# Interface mutations in a minibinder against an actinomycete NTP pyrophosphatase

The binder covers a patch of helical surface and a connecting loop on an NTP pyrophosphatase (a non-canonical NTP hydrolase) from Actinomycetes. The patch combines aromatic and leucine side chains with a lysine and several acidic residues. All structures and outcomes described here are computed from a structural model, and none has been verified by measurement.

Target sequence: MDIEELSERLEKISVRYGELLDFERDADWFLLKLQEELGELTQAYLQHTGRARTKGQTAEQIRDTLHQEFADVFCQLLLLARQHNVDLPGEIERKWLVREV

Starting binder, 94 residues: MLEEQRRVLREAERLLDSGDLGEADAREALYAAADVTAAVLRDLGNSLDGIYVRSRARRKIENLDYGDRGAVKDLLRRRFNMVSRAESFVRASQ

Co-folded model of the target and the binder:
Amino acid sequence: MDIEELSERLEKISVRYGELLDFERDADWFLLKLQEELGELTQAYLQHTGRARTKGQTAEQIRDTLHQEFADVFCQLLLLARQHNVDLPGEIERKWLVREV
Amino acid sequence: MLEEQRRVLREAERLLDSGDLGEADAREALYAAADVTAAVLRDLGNSLDGIYVRSRARRKIENLDYGDRGAVKDLLRRRFNMVSRAESFVRASQ
Repeated sequence: MDIEELSERLEKISVRYGELLDFERDADWFLLKLQEELGELTQAYLQHTGRARTKGQTAEQIRDTLHQEFADVFCQLLLLARQHNVDLPGEIERKWLVREV
Repeated sequence: MLEEQRRVLREAERLLDSGDLGEADAREALYAAADVTAAVLRDLGNSLDGIYVRSRARRKIENLDYGDRGAVKDLLRRRFNMVSRAESFVRASQ
């Protein structure tokens, strides 16, 4: 899946979400939402590694939650980057992939 | 706490349908709807969105013309529908 295509599809979903719940995704919402999702990923990681309470979940449920939180963080990062017109593939090429041997 | 707020919402809907809903009851129901919506969103891991929903709701509730019965009914129905929409998100995640 093309990252730009994914970003466009996620934006449409997120716009509909804000309309459905009648709130405005202001500039701060994107960063704060990413931070919230990262906090949820952190909690899932601590549960997965046995550092936090499992709250009655099975090991499989804890793993599934961890995987879902990765997706939530990534999607929210794409939405934030889109608000700042960041060319993520280009920045990744310039900062990381140029180091491939 | 959610059960009390849901009871307030059910009574407001009944009074709205009968035409007996006063300003104080409408205001209380509108805030209760926002609280239920935010609580559902928090349980889904969307606590920030609940804060945003409540902030927008407060503006609308405090700027509402309670003498305009049509505007009051429209806002109440939109907020009741939003509670149902938030609950739908919970069900869809299962």

Each variant is made from, and compared with, the baseline, meaning the best design up to that point.

## Asn46Ser

Binder Asn46 lies in the loop before helix 3 and hydrogen-bonds to target Lys33. Introduced into this binder, Asn46Ser is predicted to be a neutral change for binding, and the baseline stays as it is. Serine keeps the bond to Lys33, which suggests that either small polar side chain suits this spot.

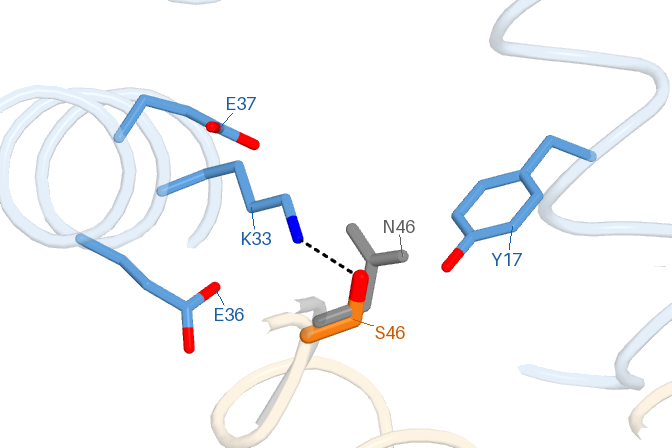
Asn46Ser near target Tyr17, Lys33, Glu36 and Glu37, with the old side chain in gray, the new one in orange and target residues in blue. Only one of the repeated predictions is pictured each time, with dashes for its possible hydrogen bonds; a bond that most other predictions lack is treated as absent in the text.

## Arg85Tyr

Arg85, on binder helix 4, rests against target Leu20 and hydrogen-bonds to its backbone. Under Arg85Tyr, the predicted affinity moves upward, and the variant becomes the baseline. Tyrosine gives up the hydrogen bond but contacts both Leu20 and Leu21, while neighboring contacts with the target loop shift. An aromatic ring probably covers these leucines better than a flexible, charged side chain does.

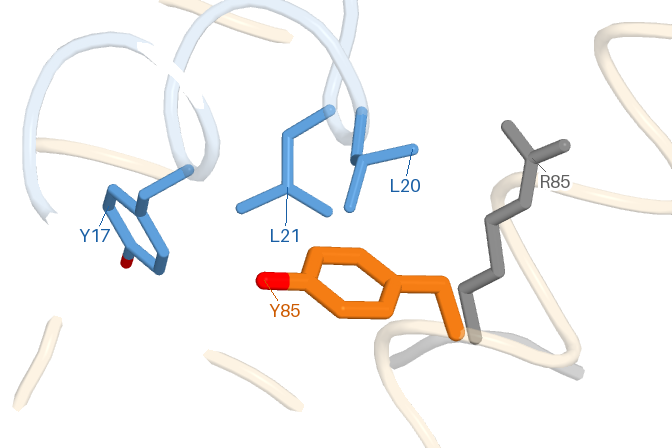
Arg85Tyr with target Tyr17, Leu20 and Leu21.

## Val53Phe

Val53, on binder helix 3, sits against target Phe23. The Val53Phe variant's modelled engagement with the target fades sharply, so valine is retained. Despite its size, phenylalanine only grazes target Leu21, Asp22 and Phe23. The space seems to fit a compact hydrophobic group and to offer a ring nowhere to settle.

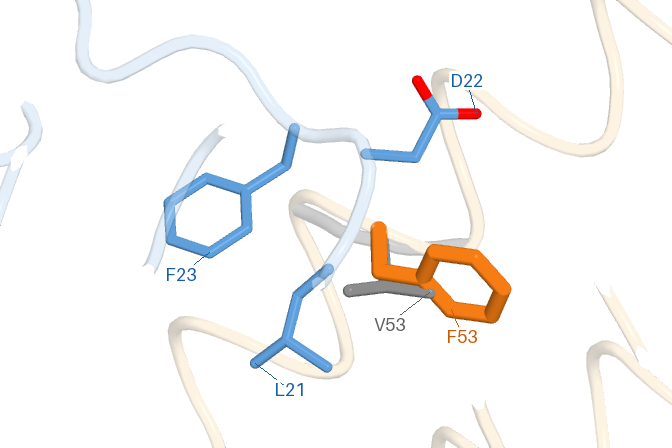
Val53Phe with target Leu21, Asp22 and Phe23.

## Leu48Met and Arg56Gln

Both positions lie on binder helix 3. Leu48 contacts target Trp29, Leu32 and Lys33, and its backbone hydrogen-bonds to Glu36. Arg56 lies against target Asp22 and Phe23 and forms salt bridges with Asp22 and Glu24. If Leu48Met and Arg56Gln are introduced, the computed verdict for binding is improvement, and both are carried forward.

Met48 loses Trp29 but keeps the other contacts. Gln56 gives up the salt bridges, lies against Phe23 and Glu24, and hydrogen-bonds to the Glu24 backbone. Target Asp22 gains a salt bridge with binder Arg78 and a backbone hydrogen bond with binder Lys60. This rearrangement around the target loop may explain the gain, although neither mutation is tested alone.

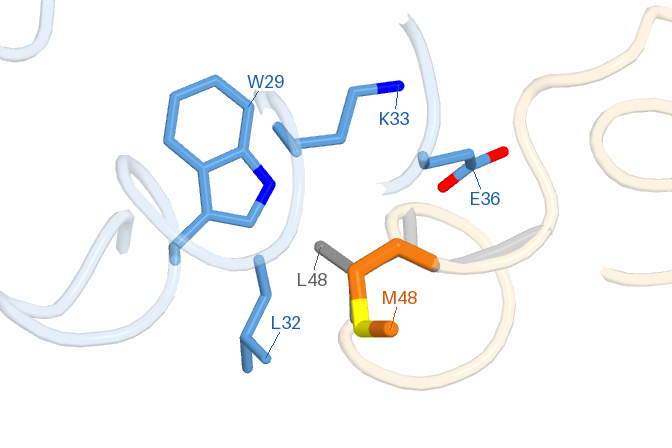
Leu48Met with target Trp29, Leu32, Lys33 and Glu36.

## Gly45Pro

Gly45, in the binder loop before helix 3, makes only marginal contact with target Glu36 and Glu40. Grafting Gly45Pro onto the baseline greatly loosens its predicted grip on the target, and glycine stays. Proline brushes target Lys33, Glu36 and Glu37. Binder Asn46 switches its hydrogen bond from Lys33 to target Tyr17, and binder Ser47 gains a bond to Glu36. These contacts do not readily explain so large a loss, which may instead reflect proline's restricted backbone straining the loop.

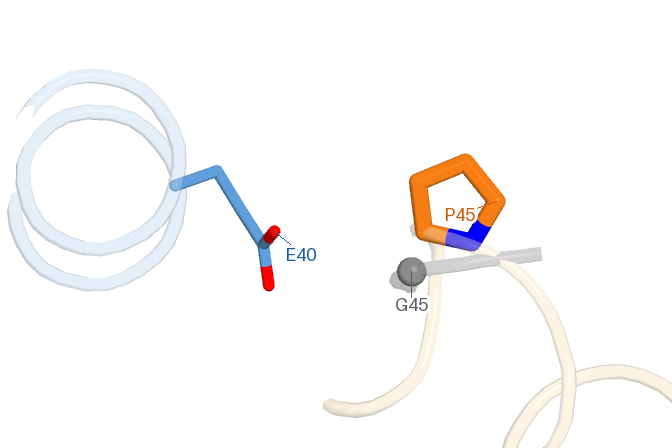
Gly45Pro with target Glu40.

## Leu41Val and Asp49Val

Leu41, on binder helix 2, touches target Leu21. Asp49, on helix 3, nestles against target Tyr17, Phe23 and Lys33, with hydrogen bonds to Tyr17 and Trp29 and a salt bridge to Lys33. Together, Leu41Val and Asp49Val are expected to leave the design a much weaker binder, and neither is kept.

Val41 scarcely reaches Tyr17 and Leu21. Val49 still touches Tyr17 and Phe23 but makes none of the polar interactions. Either the shorter reach or the missing carboxylate could be responsible, or both.

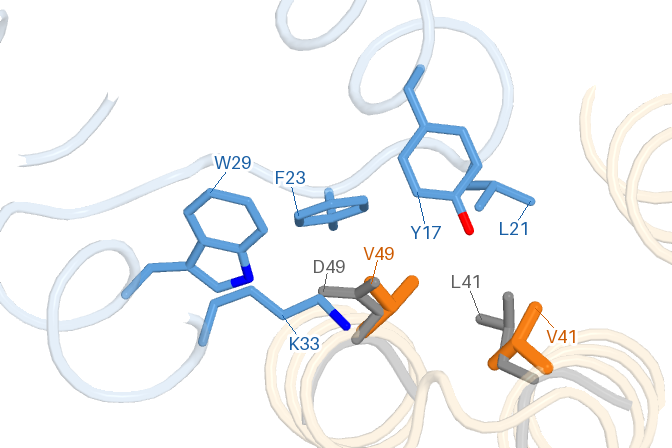
Asp49Val and Leu41Val with target Tyr17, Leu21, Phe23, Trp29 and Lys33.

## Met48Leu and Met82Ala

Binder Met48 contacts target Leu32 and Lys33, while Met82, on helix 4, contacts target Leu21. Introduced together, Met48Leu and Met82Ala are a predicted improvement for binding, and this variant becomes the baseline.

The restored leucine regains target Trp29 and keeps the backbone bond to Glu36. Ala82 still reaches Leu21, and binder Arg79 now rests against target Asp22. Better coverage of the tryptophan, less crowding beside helix 4, or both may contribute.

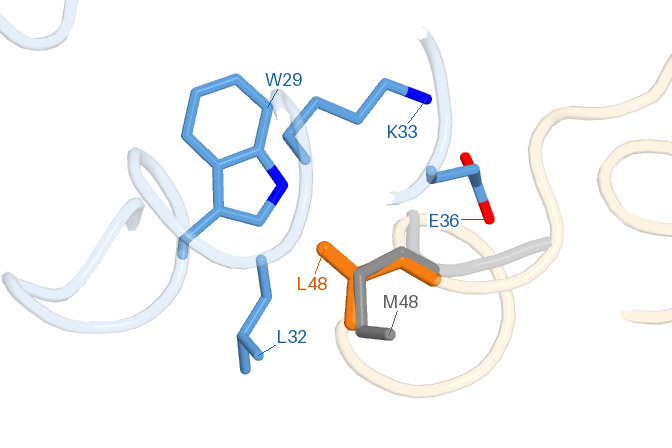
Met48Leu with target Trp29, Leu32, Lys33 and Glu36.

## Asp49Met

Binder Asp49 makes polar interactions with target Tyr17, Trp29 and Lys33. Under Asp49Met, the computed affinity moves steeply downward, and the baseline is unchanged. Methionine makes only nonpolar contacts, with target Leu21 and Phe23. These apparently cannot replace a carboxylate that accepts hydrogen bonds from the tyrosine and tryptophan while balancing the lysine's charge.

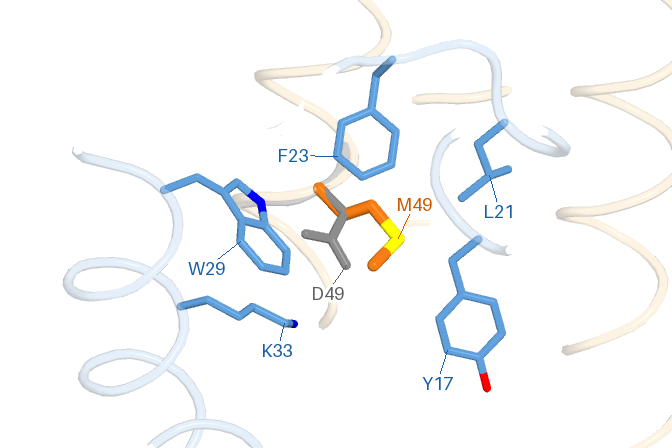
Asp49Met with target Tyr17, Leu21, Phe23, Trp29 and Lys33.

## Tyr52Arg

Tyr52, on binder helix 3, lies against target Phe23, Asp26 and Trp29 and hydrogen-bonds to Asp26 and the Trp29 backbone. The Tyr52Arg variant's engagement with the target is predicted to fade, so tyrosine stays.

Arginine still touches Phe23 and Trp29 and forms a salt bridge with Asp26. However, the tyrosine's hydrogen bonds are gone, as is the bond from binder Lys60 to the target Asp22 backbone. The new charge pair seems a poor exchange for a rigid ring with a well-placed hydroxyl.

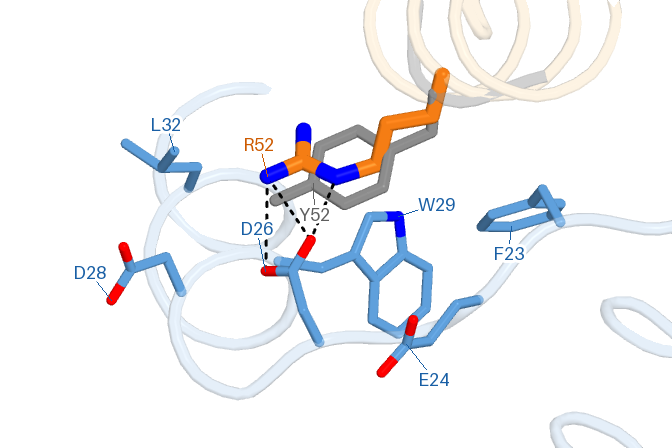
Tyr52Arg with target residues including Phe23, Asp26 and Trp29.

## Asn46Asp and Tyr52Ser

Binder Asn46 hydrogen-bonds to target Lys33, and binder Tyr52 spans target Phe23, Asp26 and Trp29. If Asn46Asp and Tyr52Ser are introduced, the predicted verdict for binding is impairment, and both are set aside.

Asp46 forms a salt bridge with Lys33 but brings negative charge close to target Glu36 and Glu37. Ser52 touches only Phe23, while binder Asp49 now also lies against Trp29. Charge repulsion and the loss of the tyrosine's contacts are both plausible causes, and this variant does not separate them.

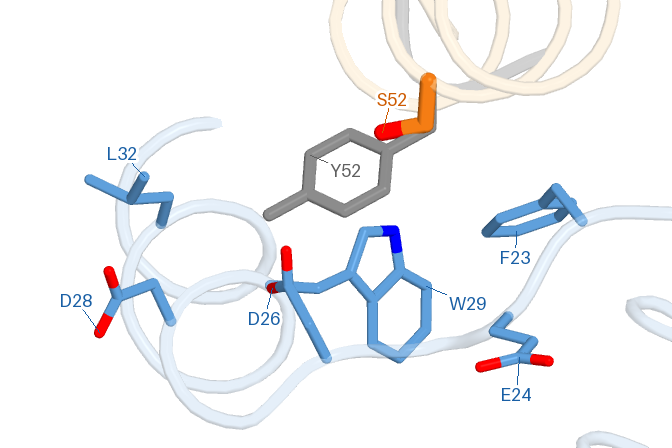
Tyr52Ser with target residues including Phe23, Asp26 and Trp29.

## Asp49Trp

The carboxylate of binder Asp49 links target Tyr17, Trp29 and Lys33. Grafting Asp49Trp onto the baseline severely loosens its modelled grip on the target, and the mutation is dropped. Tryptophan makes broad contact with target Tyr17, Leu21, Phe23, Trp29 and Lys33, but forms no hydrogen bond or salt bridge with them. Covering these residues probably matters less than satisfying their polar groups.

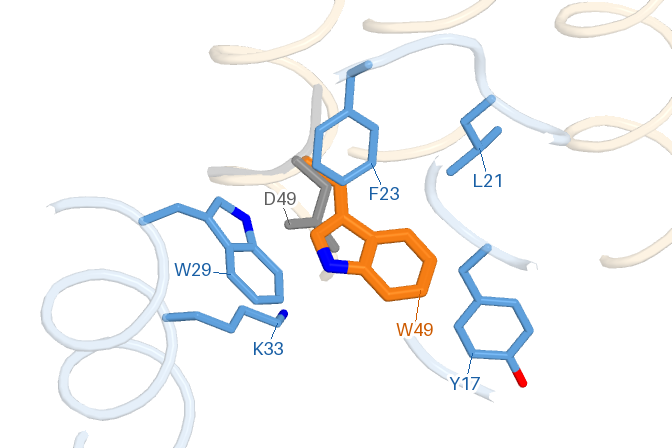
Asp49Trp with target Tyr17, Leu21, Phe23, Trp29 and Lys33.

## Gly45Tyr and Val53Trp

Binder Gly45 skims target Glu36 and Glu40, and binder Val53 contacts target Phe23. Gly45Tyr with Val53Trp is predicted to leave the design a far weaker binder, and the baseline stands. Neither new side chain can be placed reliably, so contacts cannot explain the result. Crowding is a reasonable guess, since both mutations put a large ring where a small residue was.

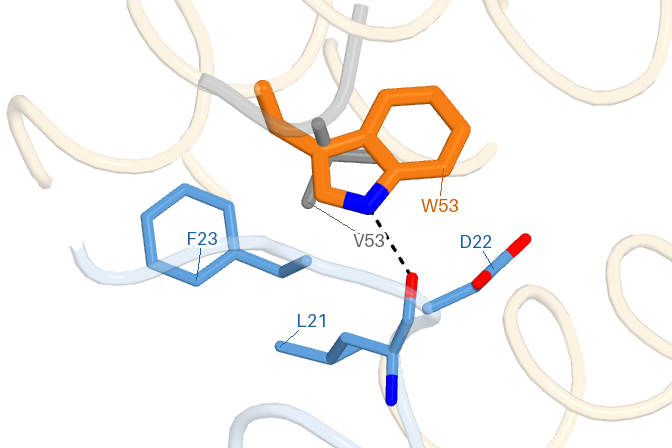
Val53Trp with target Leu21, Asp22 and Phe23.

## Gly45Ser and Leu48Pro

Binder Gly45 lies at the fringe of target Glu36 and Glu40. Leu48, near the start of helix 3, contacts target Trp29, Leu32 and Lys33 and bonds to Glu36 through its backbone. Introduced together, Gly45Ser and Leu48Pro are a major predicted setback for binding, and neither is retained.

Ser45 remains marginal. Pro48 touches Leu32, Lys33 and Glu36 but loses Trp29 and the backbone bond. The bonds from the binder Ser47 backbone to Glu36 and from binder Asn46 to Lys33 also disappear. Proline has no amide hydrogen and likely disrupts how the helix end meets Glu36, though replacing the glycine may also carry a cost.

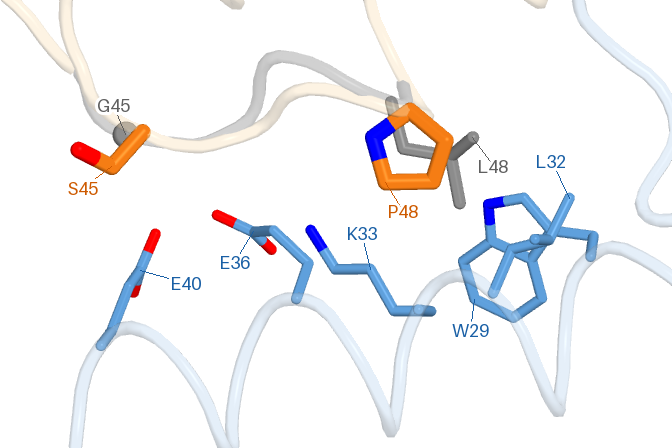
Leu48Pro and Gly45Ser with target Trp29, Leu32, Lys33, Glu36 and Glu40.

## Asp49Glu

Binder Asp49 hydrogen-bonds to target Tyr17 and Trp29 and pairs with Lys33. Under Asp49Glu, the expected affinity moves downward, and aspartate is kept.

Glutamate preserves these interactions, which may be why the loss is smaller than with methionine or tryptophan. Its longer side chain, however, puts negative charge near target Glu36, and binder Lys60 loses its bond to the target Asp22 backbone. The site appears sensitive to length as well as charge.

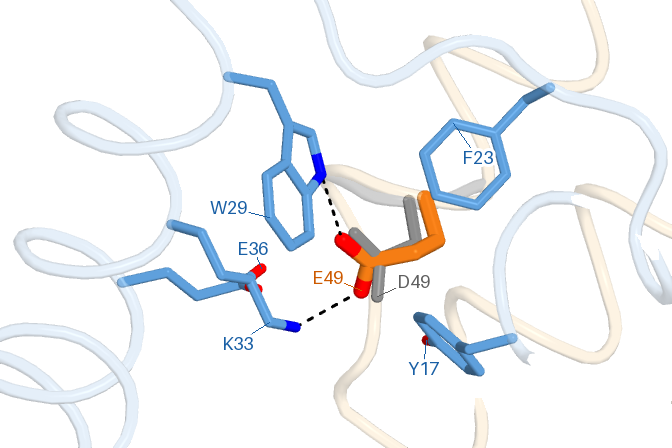
Asp49Glu with target Tyr17, Phe23, Trp29, Lys33 and Glu36.

## Leu41Phe and Asp49Leu

Binder Leu41 rests on target Leu21, and binder Asp49 bonds to target Tyr17, Trp29 and Lys33. With Leu41Phe and Asp49Leu, the variant's computed engagement with the target fades sharply, and the pair is not carried forward.

Phe41 keeps the Leu21 contact, and binder Val53 now reaches Leu21 too. Leu49 lies against target Leu21, Phe23 and Trp29 without polar bonds. The missing carboxylate is a likely cause, in line with the other nonpolar replacements here, but a cost from Phe41 cannot be excluded.

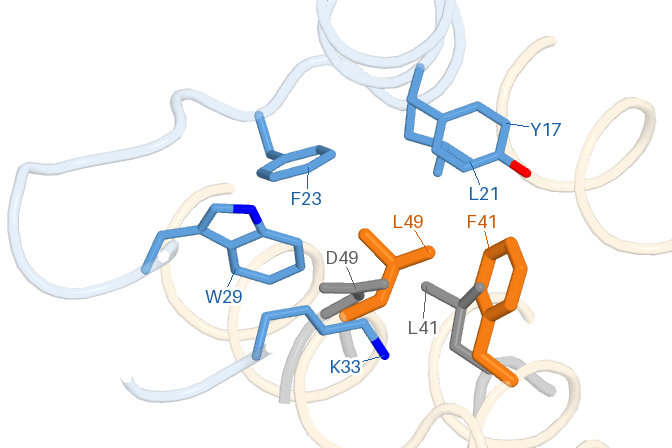
Asp49Leu and Leu41Phe with target Tyr17, Leu21, Phe23, Trp29 and Lys33.

## Asn46Arg and Phe89Leu

Binder Asn46 bonds to target Lys33, and Phe89, on binder helix 4, lies against target Tyr17. If Asn46Arg and Phe89Leu are introduced, the modelled verdict for binding is essentially no change, and the baseline remains.

Arg46 leaves Lys33 to contact and hydrogen-bond with Tyr17, which Leu89 hardly reaches. Binder Lys60 loses its bond to the target Asp22 backbone. The gains and losses may cancel, or each may be minor.

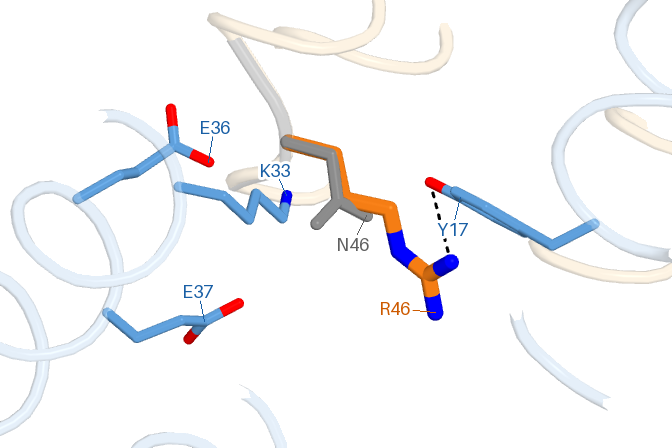
Asn46Arg with target Tyr17, Lys33, Glu36 and Glu37.

## Asn46Arg and Ser47Asn

Binder Asn46 bonds to target Lys33, and the backbone of binder Ser47, at the start of helix 3, bonds to target Glu36. Grafting Asn46Arg and Ser47Asn onto the baseline leaves its predicted grip about the same, and neither is adopted. Arg46 again hydrogen-bonds to target Tyr17. Asn47 keeps the link to Glu36, presumably because a backbone bond depends little on this side chain.

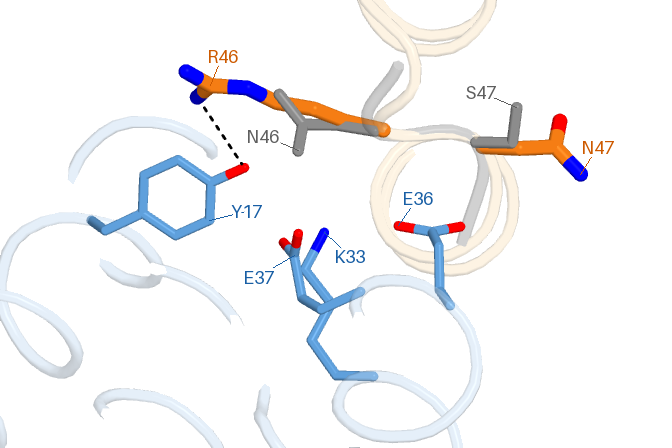
Asn46Arg and Ser47Asn with target Tyr17, Lys33, Glu36 and Glu37.

## The design carrying Arg56Gln, Met82Ala and Arg85Tyr

The best design overall carries Arg56Gln, Met82Ala and Arg85Tyr, with position 48 returned to leucine. It is predicted to bind far better than the starting design, and its interface is modelled with confidence.

Final binder: MLEEQRRVLREAERLLDSGDLGEADAREALYAAADVTAAVLRDLGNSLDGIYVRSQARRKIENLDYGDRGAVKDLLRRRFNAVSYAESFVRASQ

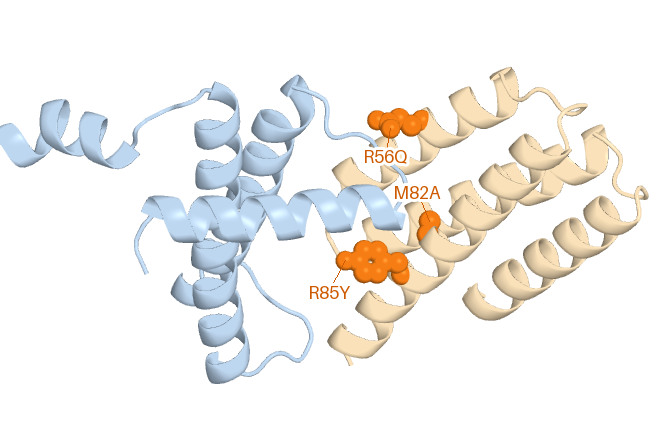
The final complex, with the target in pale blue, the binder in pale orange and the side chains that differ from the start as orange spheres.

## What the predictions favor against this target

Binder helix 3 carries the center of the interface. The clearest predicted preference is for aspartate at position 49, whose short carboxylate meets target Tyr17, Trp29 and Lys33. The predictions also favor tyrosine at 52 against target Phe23, Asp26 and Trp29, and a compact valine at 53 against Phe23. The best design has leucine at 48 on Trp29, with the backbone at 47 and 48 free to bond to target Glu36.

On helix 4, the predictions favor tyrosine over arginine at 85, covering target Leu20 and Leu21. Alanine at 82, like leucine at 41 and glutamine at 56 on the other helices, is supported only by paired mutations. Binder Lys60, Arg78 and Arg79 supply positive charge around target Asp22, while positions 46 and 47 appear to tolerate some polar substitutions.

The predictions argue against nonpolar or longer side chains at 49, large rings at 53 and removal of the tyrosine at 52. They also disfavor proline near the start of helix 3, and glycine remains the safest choice at 45, since every variant that replaces it is predicted to bind much more weakly.